# Side-chain swaps in a minibinder against a bacterial peroxiredoxin

The surface this binder covers on a bacterial thioredoxin-dependent peroxiredoxin has two parts. One is a stretch of β-strands where exposed methionine and isoleucine side chains lie among charged residues. The other is the glycine-rich start of a nearby helix.

Target sequence: MRYLLLSSFMLSIVFRSVSHADALEVTLSEGDVVPVFEGLATDGSIWRSEEHIGQKFIVVYFYPADLTGGCTRQACGFRDQMKELQQAGVEVVGVSGDSVENHQLFARVNSLNFPLLSDEDGKISKAFGVPVREGATIMRIVDGVEVSLVRSLTASRWTFLIDKEGRIVQKNTAVQAEEDSKNILETIRRLTTQAE

Starting binder, 83 residues in four helices: QSNEEIYDIARGLAAELAEGELTPDELRELLRHLIRRYRRVNGLNPNDDGIIDAAVEELAEAAKTLSPDEFREAFREIMEALQ

Here is the predicted structure of the unmutated complex.
């Protein structure tokens, strides 16, 4: 005699979230006030936007990956122009999906002189509405040693210029890596001339 | 270190070359190291420079015309053929 199993399905309470694409998409435009954000910086400290906005112009630039050709040229451009940027009242911070350890290597190899924020969980990219792709592993030879760099996500190359009121005064979604620091200086000079 | 991770690195190298983020000579150097890693992980001779150098040159030429996904597959096929 076979018993027919009358198993009542556990009623699964199906809470469907709002479409993640719609709920996760943030669009910041020029004139908008940037959200509060923070991240682990190259030196292991927490860089907090509330401690930086209000004193200087802030460049927040997003880039795909540490120790890649374009990202290195972009970072070195900001490094080389840092005196001019500082004289113009500009602070620079870079953001990628790399770990703090990757940032430390990248900064050491290239003698970078500004903080890089680790966005491994994508919270900073999401707050700015920066598109991200999956992460990757790359290999480099540093001082004759093989190094693997793992990143959790791959951010698009977007640059934001933020004024002392916390407003976006320039949003660039078509960044040319070698030109980014020069374009920032040009914009700052134009803004300070107009304010006169 | 899985073979899949090594193949993903190969794809990344081809993508970097196509984006102008890597020179052909840098690609050759990194491919040599990557092939040695593959051979070590798979219990093969990582110092068989004759085989490795030939594979590097074949892959460097292929990277000029293959997409990153096609290059990943070509890398895998060559590595498996040399086992």
């Amino acid at each position: 005699m076979r018993y027919l199993l009358l198993s009542s399905f556990m009623l699964s309470i199906v809470f469907r979230s709002v479409s993640h694409a719609d709920a996760l998409e943030v669009t910041l435009s020029e004139g908008d006030v940037v959200p509060v954000f923070e991240g682990l910086a190259t030196d292991g400290s927490i860089w907090r936007s509330e401690e930086h906005i209000g004193q200087k112009f802030i460049v927040v630039y997003f880039y795909p990956a540490d120790l890649t050709g374009g990202c290195t040229r972009q970072a070195c451009g900001f490094r080389d122009q840092m005196k001019e940027l500082q004289q113009a009242g500009v602070e620079v911070v870079g953001v990628s999906g790399d770990s703090v350890e990757n940032h430390q290597l990248f900064a050491r190899v290239n003698s970078l002189n500004f903080p890089l924020l680790s966005d491994e969980d994508g919270k900073i990219s999401k707050a700015f509405g920066v598109p991200v792709r999956e992460g990757a592993t790359i290999m480099r030879i540093v001082d004759g040693v093989e190094v693997s760099l793992v990143r959790s996500l791959t951010a698009s190359r977007w640059t934001f210029l933020i004024d002392k009121e916390g407003r976006i005064v320039q949003k660039n979604t078509a960044v040319q890596a070698e030109e980014d620091s020069k374009n920032i200086l040009e914009t700052i000079r134009r803004l300070t001339t107009q304010a006169e | 270190q899985s073979n899949e991770e090594i193949y993903d690195i190969a794809r990344g190298l081809a993508a970097e070359l196509a984006e102008g983020e890597l020179t052909p000579d840098e690609l050759r150097e990194l491919l040599r190291h990557l092939i040695r890693r593959y051979r070590r992980v798979n219990g093969l001779n990582p110092n068989d420079d004759g085989i490795i150098d030939a594979a590097v040159e074949e892959l460097a030429e292929a990277a000029k015309t293959l997409s990153p996904d096609e290059f990943r597959e070509a890398f895998r096929e060559i590595m498996e053929a040399l086992q």

All structures and outcomes here are computed, and none has been confirmed by experiment. Each variant is made from, and compared with, the best design so far, called the reference. Swaps are always in the binder.

## Ile9 to Val and Leu22 to Tyr

Ile9, in helix 1, rests against target Thr137, while Leu22, in the following loop, grazes target Arg140. Swapping them for valine and tyrosine is predicted to impair binding severely, so the starting design remains the reference.

The variant cannot be placed on the target with confidence, leaving no contacts to interpret. Either the shorter valine or the bulkier tyrosine could be responsible.

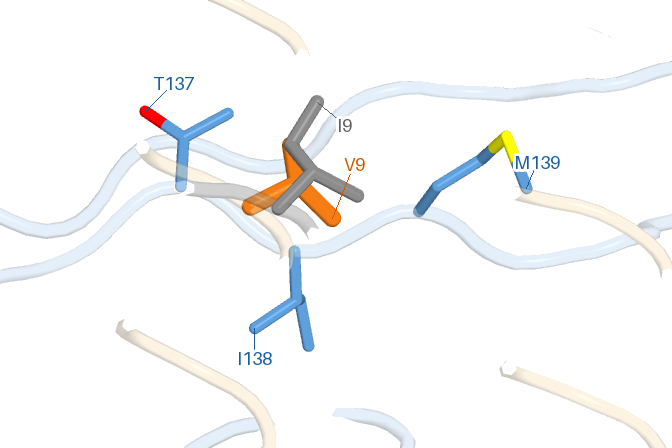
Ile9 to Val, with the old side chain in gray, the new one in orange, and target Thr137, Ile138 and Met139 in blue. Only one of the repeated predictions is pictured each time, with dashes for its possible hydrogen bonds; the description keeps to bonds found in a majority of the models.

## Gly50 to Ala

Gly50 lies in helix 3 and has no lasting contact with the target. Alanine here is predicted to be neutral and is not kept.

The new methyl group also stays clear of the target. Alanine generally suits a helix better than glycine, but no such advantage shows here.

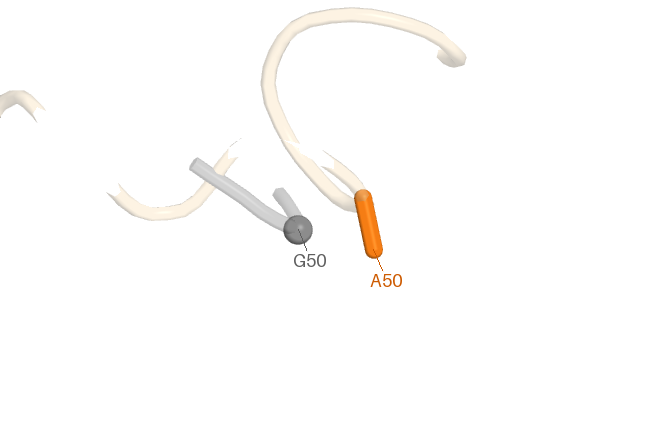
Gly50 to Ala, with no target residue near enough to draw.

## Leu13 to Met and Glu19 to Asp

Neither Leu13 nor Glu19, both in helix 1, engages the target consistently. The pair of swaps is predicted to improve binding, and this variant becomes the reference.

Met13 brushes target Met139, and Asp19 forms a salt bridge with target Arg133. The shorter acid may position its charge better, and flexible methionine may fit the nonpolar patch, but their contributions cannot be separated.

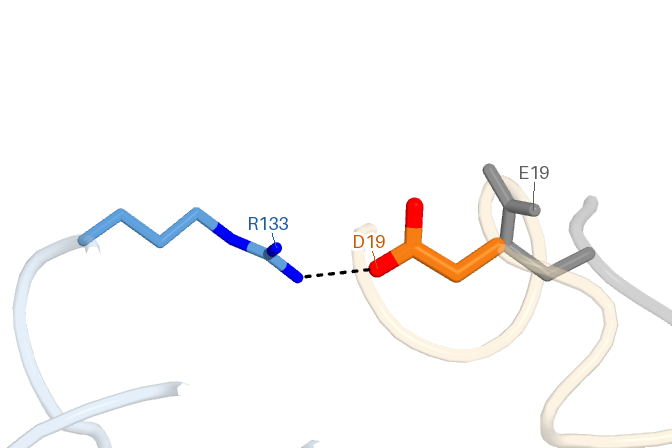
Glu19 to Asp beside target Arg133.

## Ile9 to Ser and Glu21 to Phe

Ile9 sits against target Thr137. Glu21, in the loop after helix 1, hydrogen-bonds to target Thr68 and the backbone of Gly69 and Gly70, and pairs with target Arg157. Together the swaps are predicted to be strongly deleterious, and both are dropped.

The binder shifts: Ser9 only skims target Met139, and binder Leu30 loses its packing on that methionine. Phe21 lies against target Pro64 and Thr68 without the glutamate's polar bonds. Losing both nonpolar bulk and a polar anchor probably explains the cost.

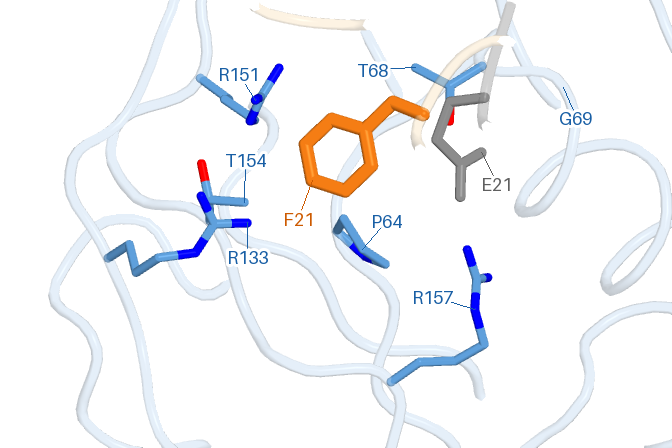
Glu21 to Phe among target residues including Pro64, Thr68, Gly69 and Arg157.

## Leu82 to Gln

Leu82, near the end of helix 4, makes no regular contact with the target. Glutamine is predicted to leave binding about the same, and the reference stands.

Gln82 finds no partner on the target either, which likely explains why the change in polarity matters so little.

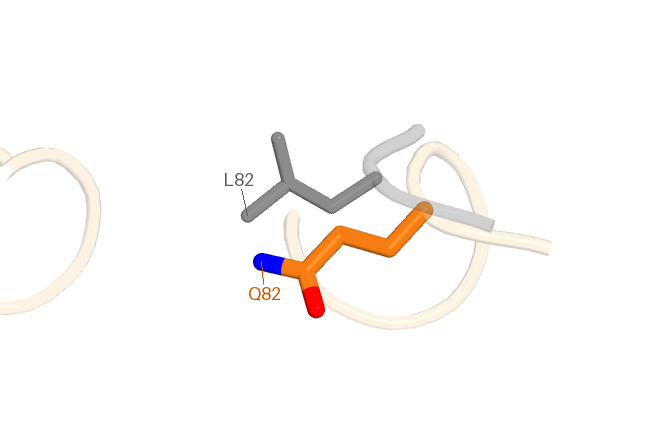
Leu82 to Gln, with the old binder overlaid on the new pose and no target residue close enough to show.

## Glu21 to Leu and Leu34 to Val

Glu21 holds its polar network with target Thr68, Gly69, Gly70 and Arg157, while Leu34, in helix 2, presses on target Met139. This variant is predicted to impair binding and is set aside.

Leu21 meets target Pro64 and Thr68 and keeps the main-chain hydrogen bond to Gly69, but the other polar bonds disappear. Val34 hardly reaches target Met139. Either loss could matter, since leucine cannot replace a carboxylate and valine has less reach than leucine.

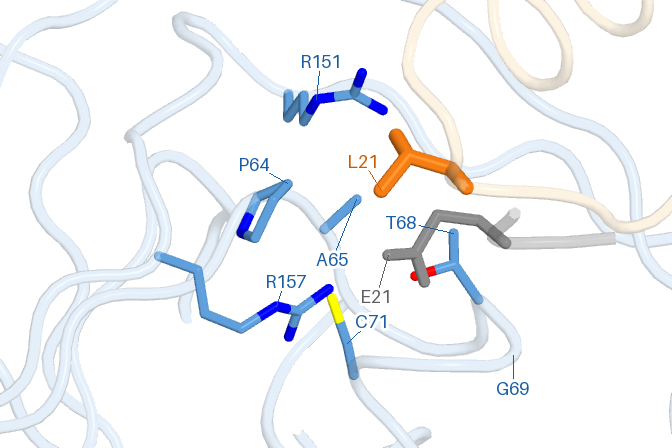
Glu21 to Leu near target Pro64, Thr68, Gly69 and Arg157.

## Ala15 to Leu

Ala15, in helix 1, has no persistent contact with the target. Leucine is predicted to be beneficial, and it joins Met13 and Asp19 in the new reference.

Leu15 lightly touches target Arg133, Ala136 and Arg151. It may cover a little nonpolar surface on the alanine and the arginine stems, though such faint contacts offer only a partial explanation.

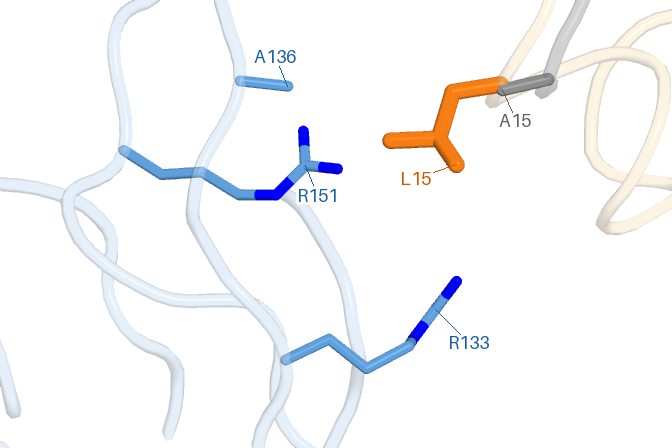
Ala15 to Leu with target Arg133, Ala136 and Arg151.

## Leu15 to Gln

Leu15 now lies just within reach of target Arg133, Ala136 and Arg151. Replacing it with glutamine is predicted to impair binding, so leucine stays.

Gln15 retains only a glancing contact with target Arg133, and binder Arg37 loses a salt bridge to target Glu146. Because glutamine is similar in size to leucine, the result suggests that nonpolar character counts here.

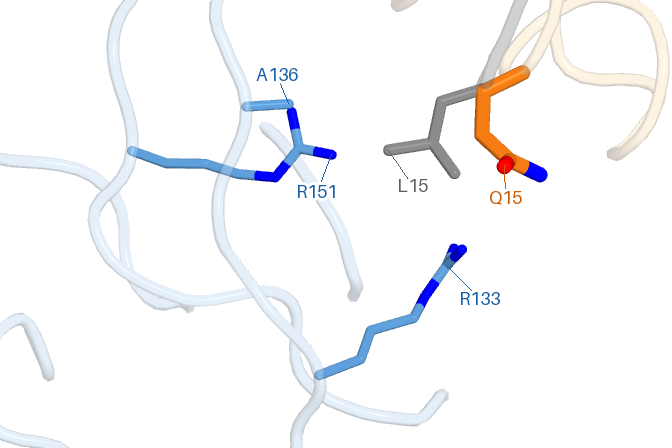
Leu15 to Gln alongside target Arg133, Ala136 and Arg151.

## Glu5 to Lys and Glu16 to Trp

In helix 1, Glu5 grazes target Ser148, while Glu16 lies against target Ile138 and forms a salt bridge with Arg140. The two swaps are predicted to impair binding greatly and are not carried forward.

Lys5 has no stable target contact. Trp16 spreads over target Pro64, Ala65, Thr68, Ala136, Ile138 and Thr154 and hydrogen-bonds to the Thr137 backbone. However, the bridge to target Arg140 is gone, as is the one from binder Arg40 to target Glu146. Broader contact apparently does not make up for lost charge pairing, although the charge reversal at position 5 may also contribute.

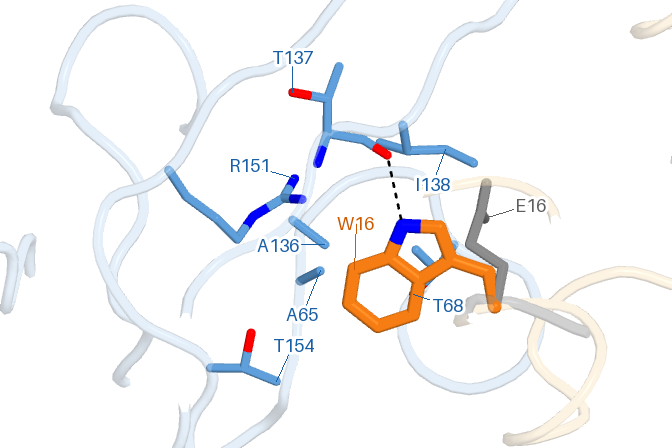
Glu16 to Trp amid target residues including Thr68, Ala136, Thr137 and Ile138.

## Ile9 to Leu

In the current reference, Ile9 nestles against target Thr137 and Met139. Its isomer leucine is predicted to be strongly deleterious, and isoleucine is retained.

Leu9 still meets both residues and adds target Ile138, so the contacts do not explain the result. The site may depend on isoleucine's particular β-branched shape.

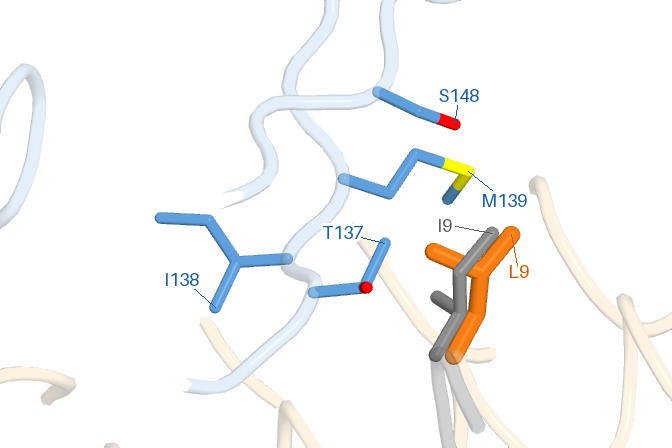
Ile9 to Leu with target Thr137, Ile138, Met139 and Ser148.

## Leu30 to Lys and Arg37 to Lys

In helix 2, Leu30 leans on target Met139 and Arg140, and Arg37 pairs with target Glu146. Lysine at both positions is predicted to impair binding severely, leaving the reference unchanged.

The binder docks differently. Lys30 hydrogen-bonds to the backbone of target Val175 but sits near the like charge of target Arg157, and Lys37 pairs with target Glu179. A charge on the nonpolar face plausibly disfavors the original arrangement, though neither swap is tested alone.

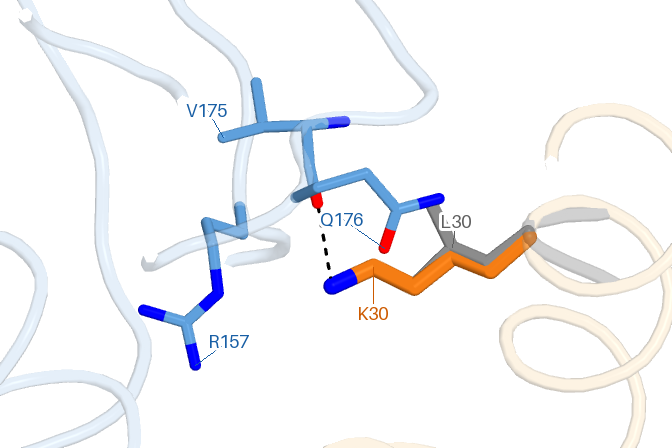
Leu30 to Lys, with the old binder overlaid on the new pose, near target Arg157, Val175 and Gln176.

## Leu15 to Glu

Leu15 makes light contact with target Ala136 and the positively charged Arg133 and Arg151. Glutamate is predicted to be deleterious and is not adopted.

Glu15 does form a salt bridge with target Arg133, but binder Arg37 loses its bridge to target Glu146, as it does with Gln15. Both results point to a nonpolar preference, perhaps because an exposed charge pair repays little of the cost of shedding water.

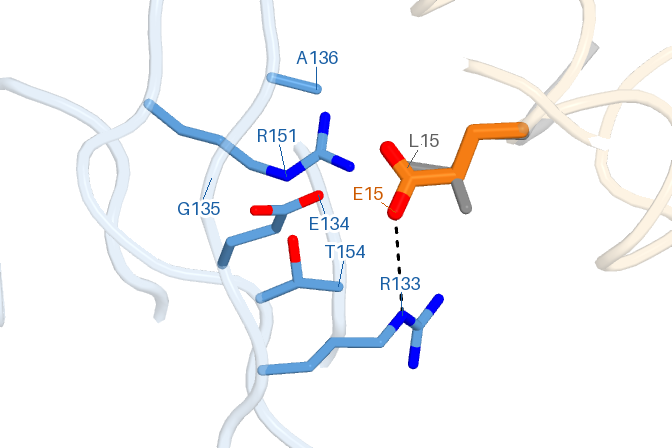
Leu15 to Glu among target residues including Arg133, Ala136 and Arg151.

## Ile9 to Ala and Ala74 to Arg

Ile9 contacts target Thr137 and Met139, whereas Ala74, in helix 4, has no regular partner on the target. The combination is predicted to be highly deleterious and is discarded.

Ala9 scarcely reaches those two residues, and binder Glu21 loses a hydrogen bond to the target Gly69 backbone. Arg74 stays out of contact, so lost packing at position 9 is the likelier cause, although it is not isolated.

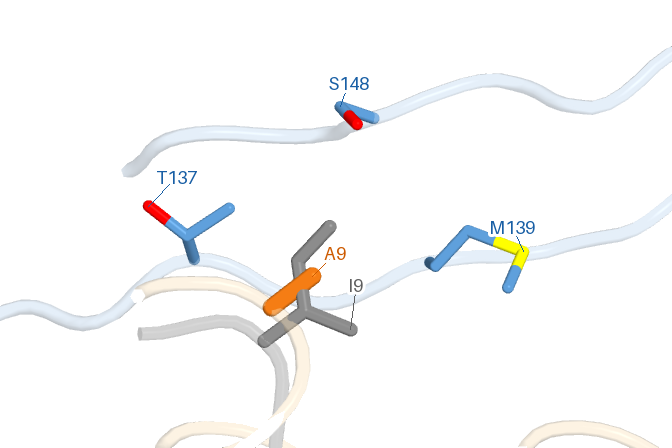
Ile9 to Ala beside target Thr137, Met139 and Ser148.

## Gly12 to Met and His33 to Arg

Gly12, in helix 1, just touches target Thr137 and Ile138, and His33, in helix 2, rests on target Ile141. These swaps are predicted to impair binding sharply, so the reference holds.

Met12 settles against target Ala136 and Ile138. Arg33 stays on target Ile141 and hydrogen-bonds to the Gly144 backbone. Some packing is gained elsewhere, but binder Ile9 leaves target Met139, and binder Arg11 and Asp19 lose their bridges to target Glu134 and Arg133. Bulk at position 12 may displace helix 1, though Arg33 could share the blame.

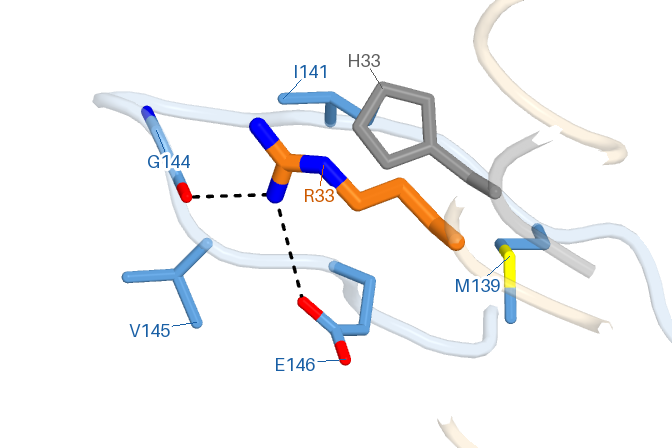
His33 to Arg near target Met139, Ile141, Gly144 and Glu146.

## Gly12 to Ser and Met13 to Gln

Gly12 skims target Thr137 and Ile138, and its neighbor Met13 brushes target Met139. Making both polar is predicted to be deleterious, and neither swap is kept.

Ser12 gains a hydrogen bond to the target Thr137 backbone, and Gln13 still grazes target Met139. However, binder Ile9 and Leu30 no longer pack against that methionine, a loss that may outweigh the new bond.

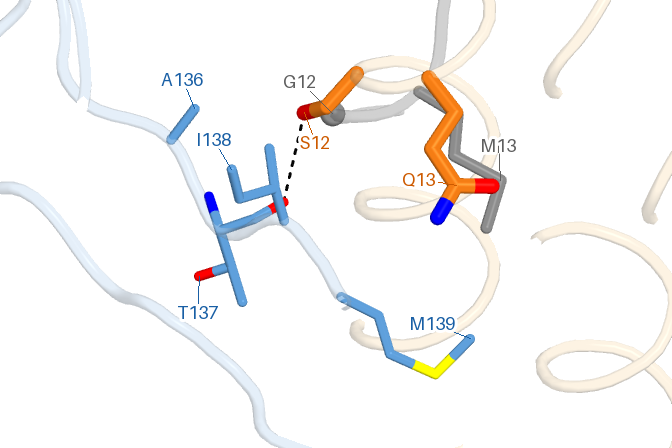
Gly12 to Ser and Met13 to Gln with target Ala136, Thr137, Ile138 and Met139.

## The design with Met13, Leu15 and Asp19

The best design overall carries Leu13 to Met, Ala15 to Leu and Glu19 to Asp. Together they are predicted to improve binding greatly over the start, and the interface is modelled with confidence.

Final sequence: QSNEEIYDIARGMALELADGELTPDELRELLRHLIRRYRRVNGLNPNDDGIIDAAVEELAEAAKTLSPDEFREAFREIMEALQ

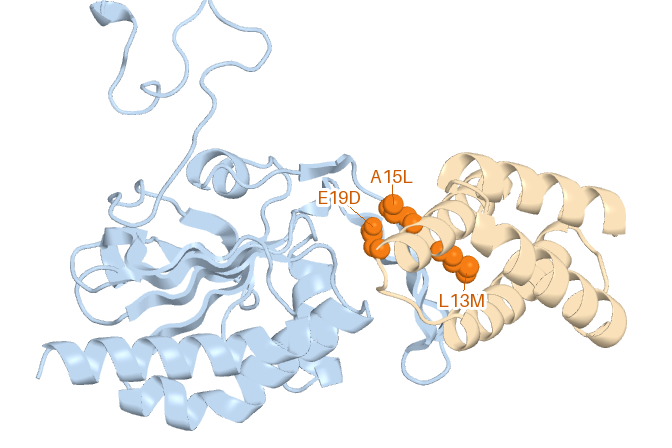
The final complex, with the target in pale blue, the binder in pale orange, and side chains that differ from the start as orange spheres.

## What this target wants from a binder

The predictions favor nonpolar cover for the target strand from Thr137 to Ile141. Binder Ile9, Leu30 and Leu34 gather around target Met139, and binder His33 rests on target Ile141. Single swaps give the clearest evidence: isoleucine is strongly favored over leucine at position 9, and leucine is favored over alanine, glutamine and glutamate at position 15.

Around this patch, the favored design matches the target's charges. Binder Glu16 and Asp19 pair with target Arg140 and Arg133, binder Arg11 with target Glu134, and binder Arg37 and Arg40 with target Glu146. Binder Glu21 ties the loop to target Thr68, the backbone from Gly69 to Cys71, and Arg157. Met13 and Asp19 are supported only as a pair.

Combined swaps suggest, less firmly, avoiding smaller residues at binder positions 9 and 34, anything larger than glycine at 12, hydrophobic replacements for the acids at 16 and 21, and a positive charge at 30. The swaps at 50 and 82, outside the interface, make little predicted difference. Across these variants, the predictions disfavor new contacts that come at the expense of existing packing and salt bridges.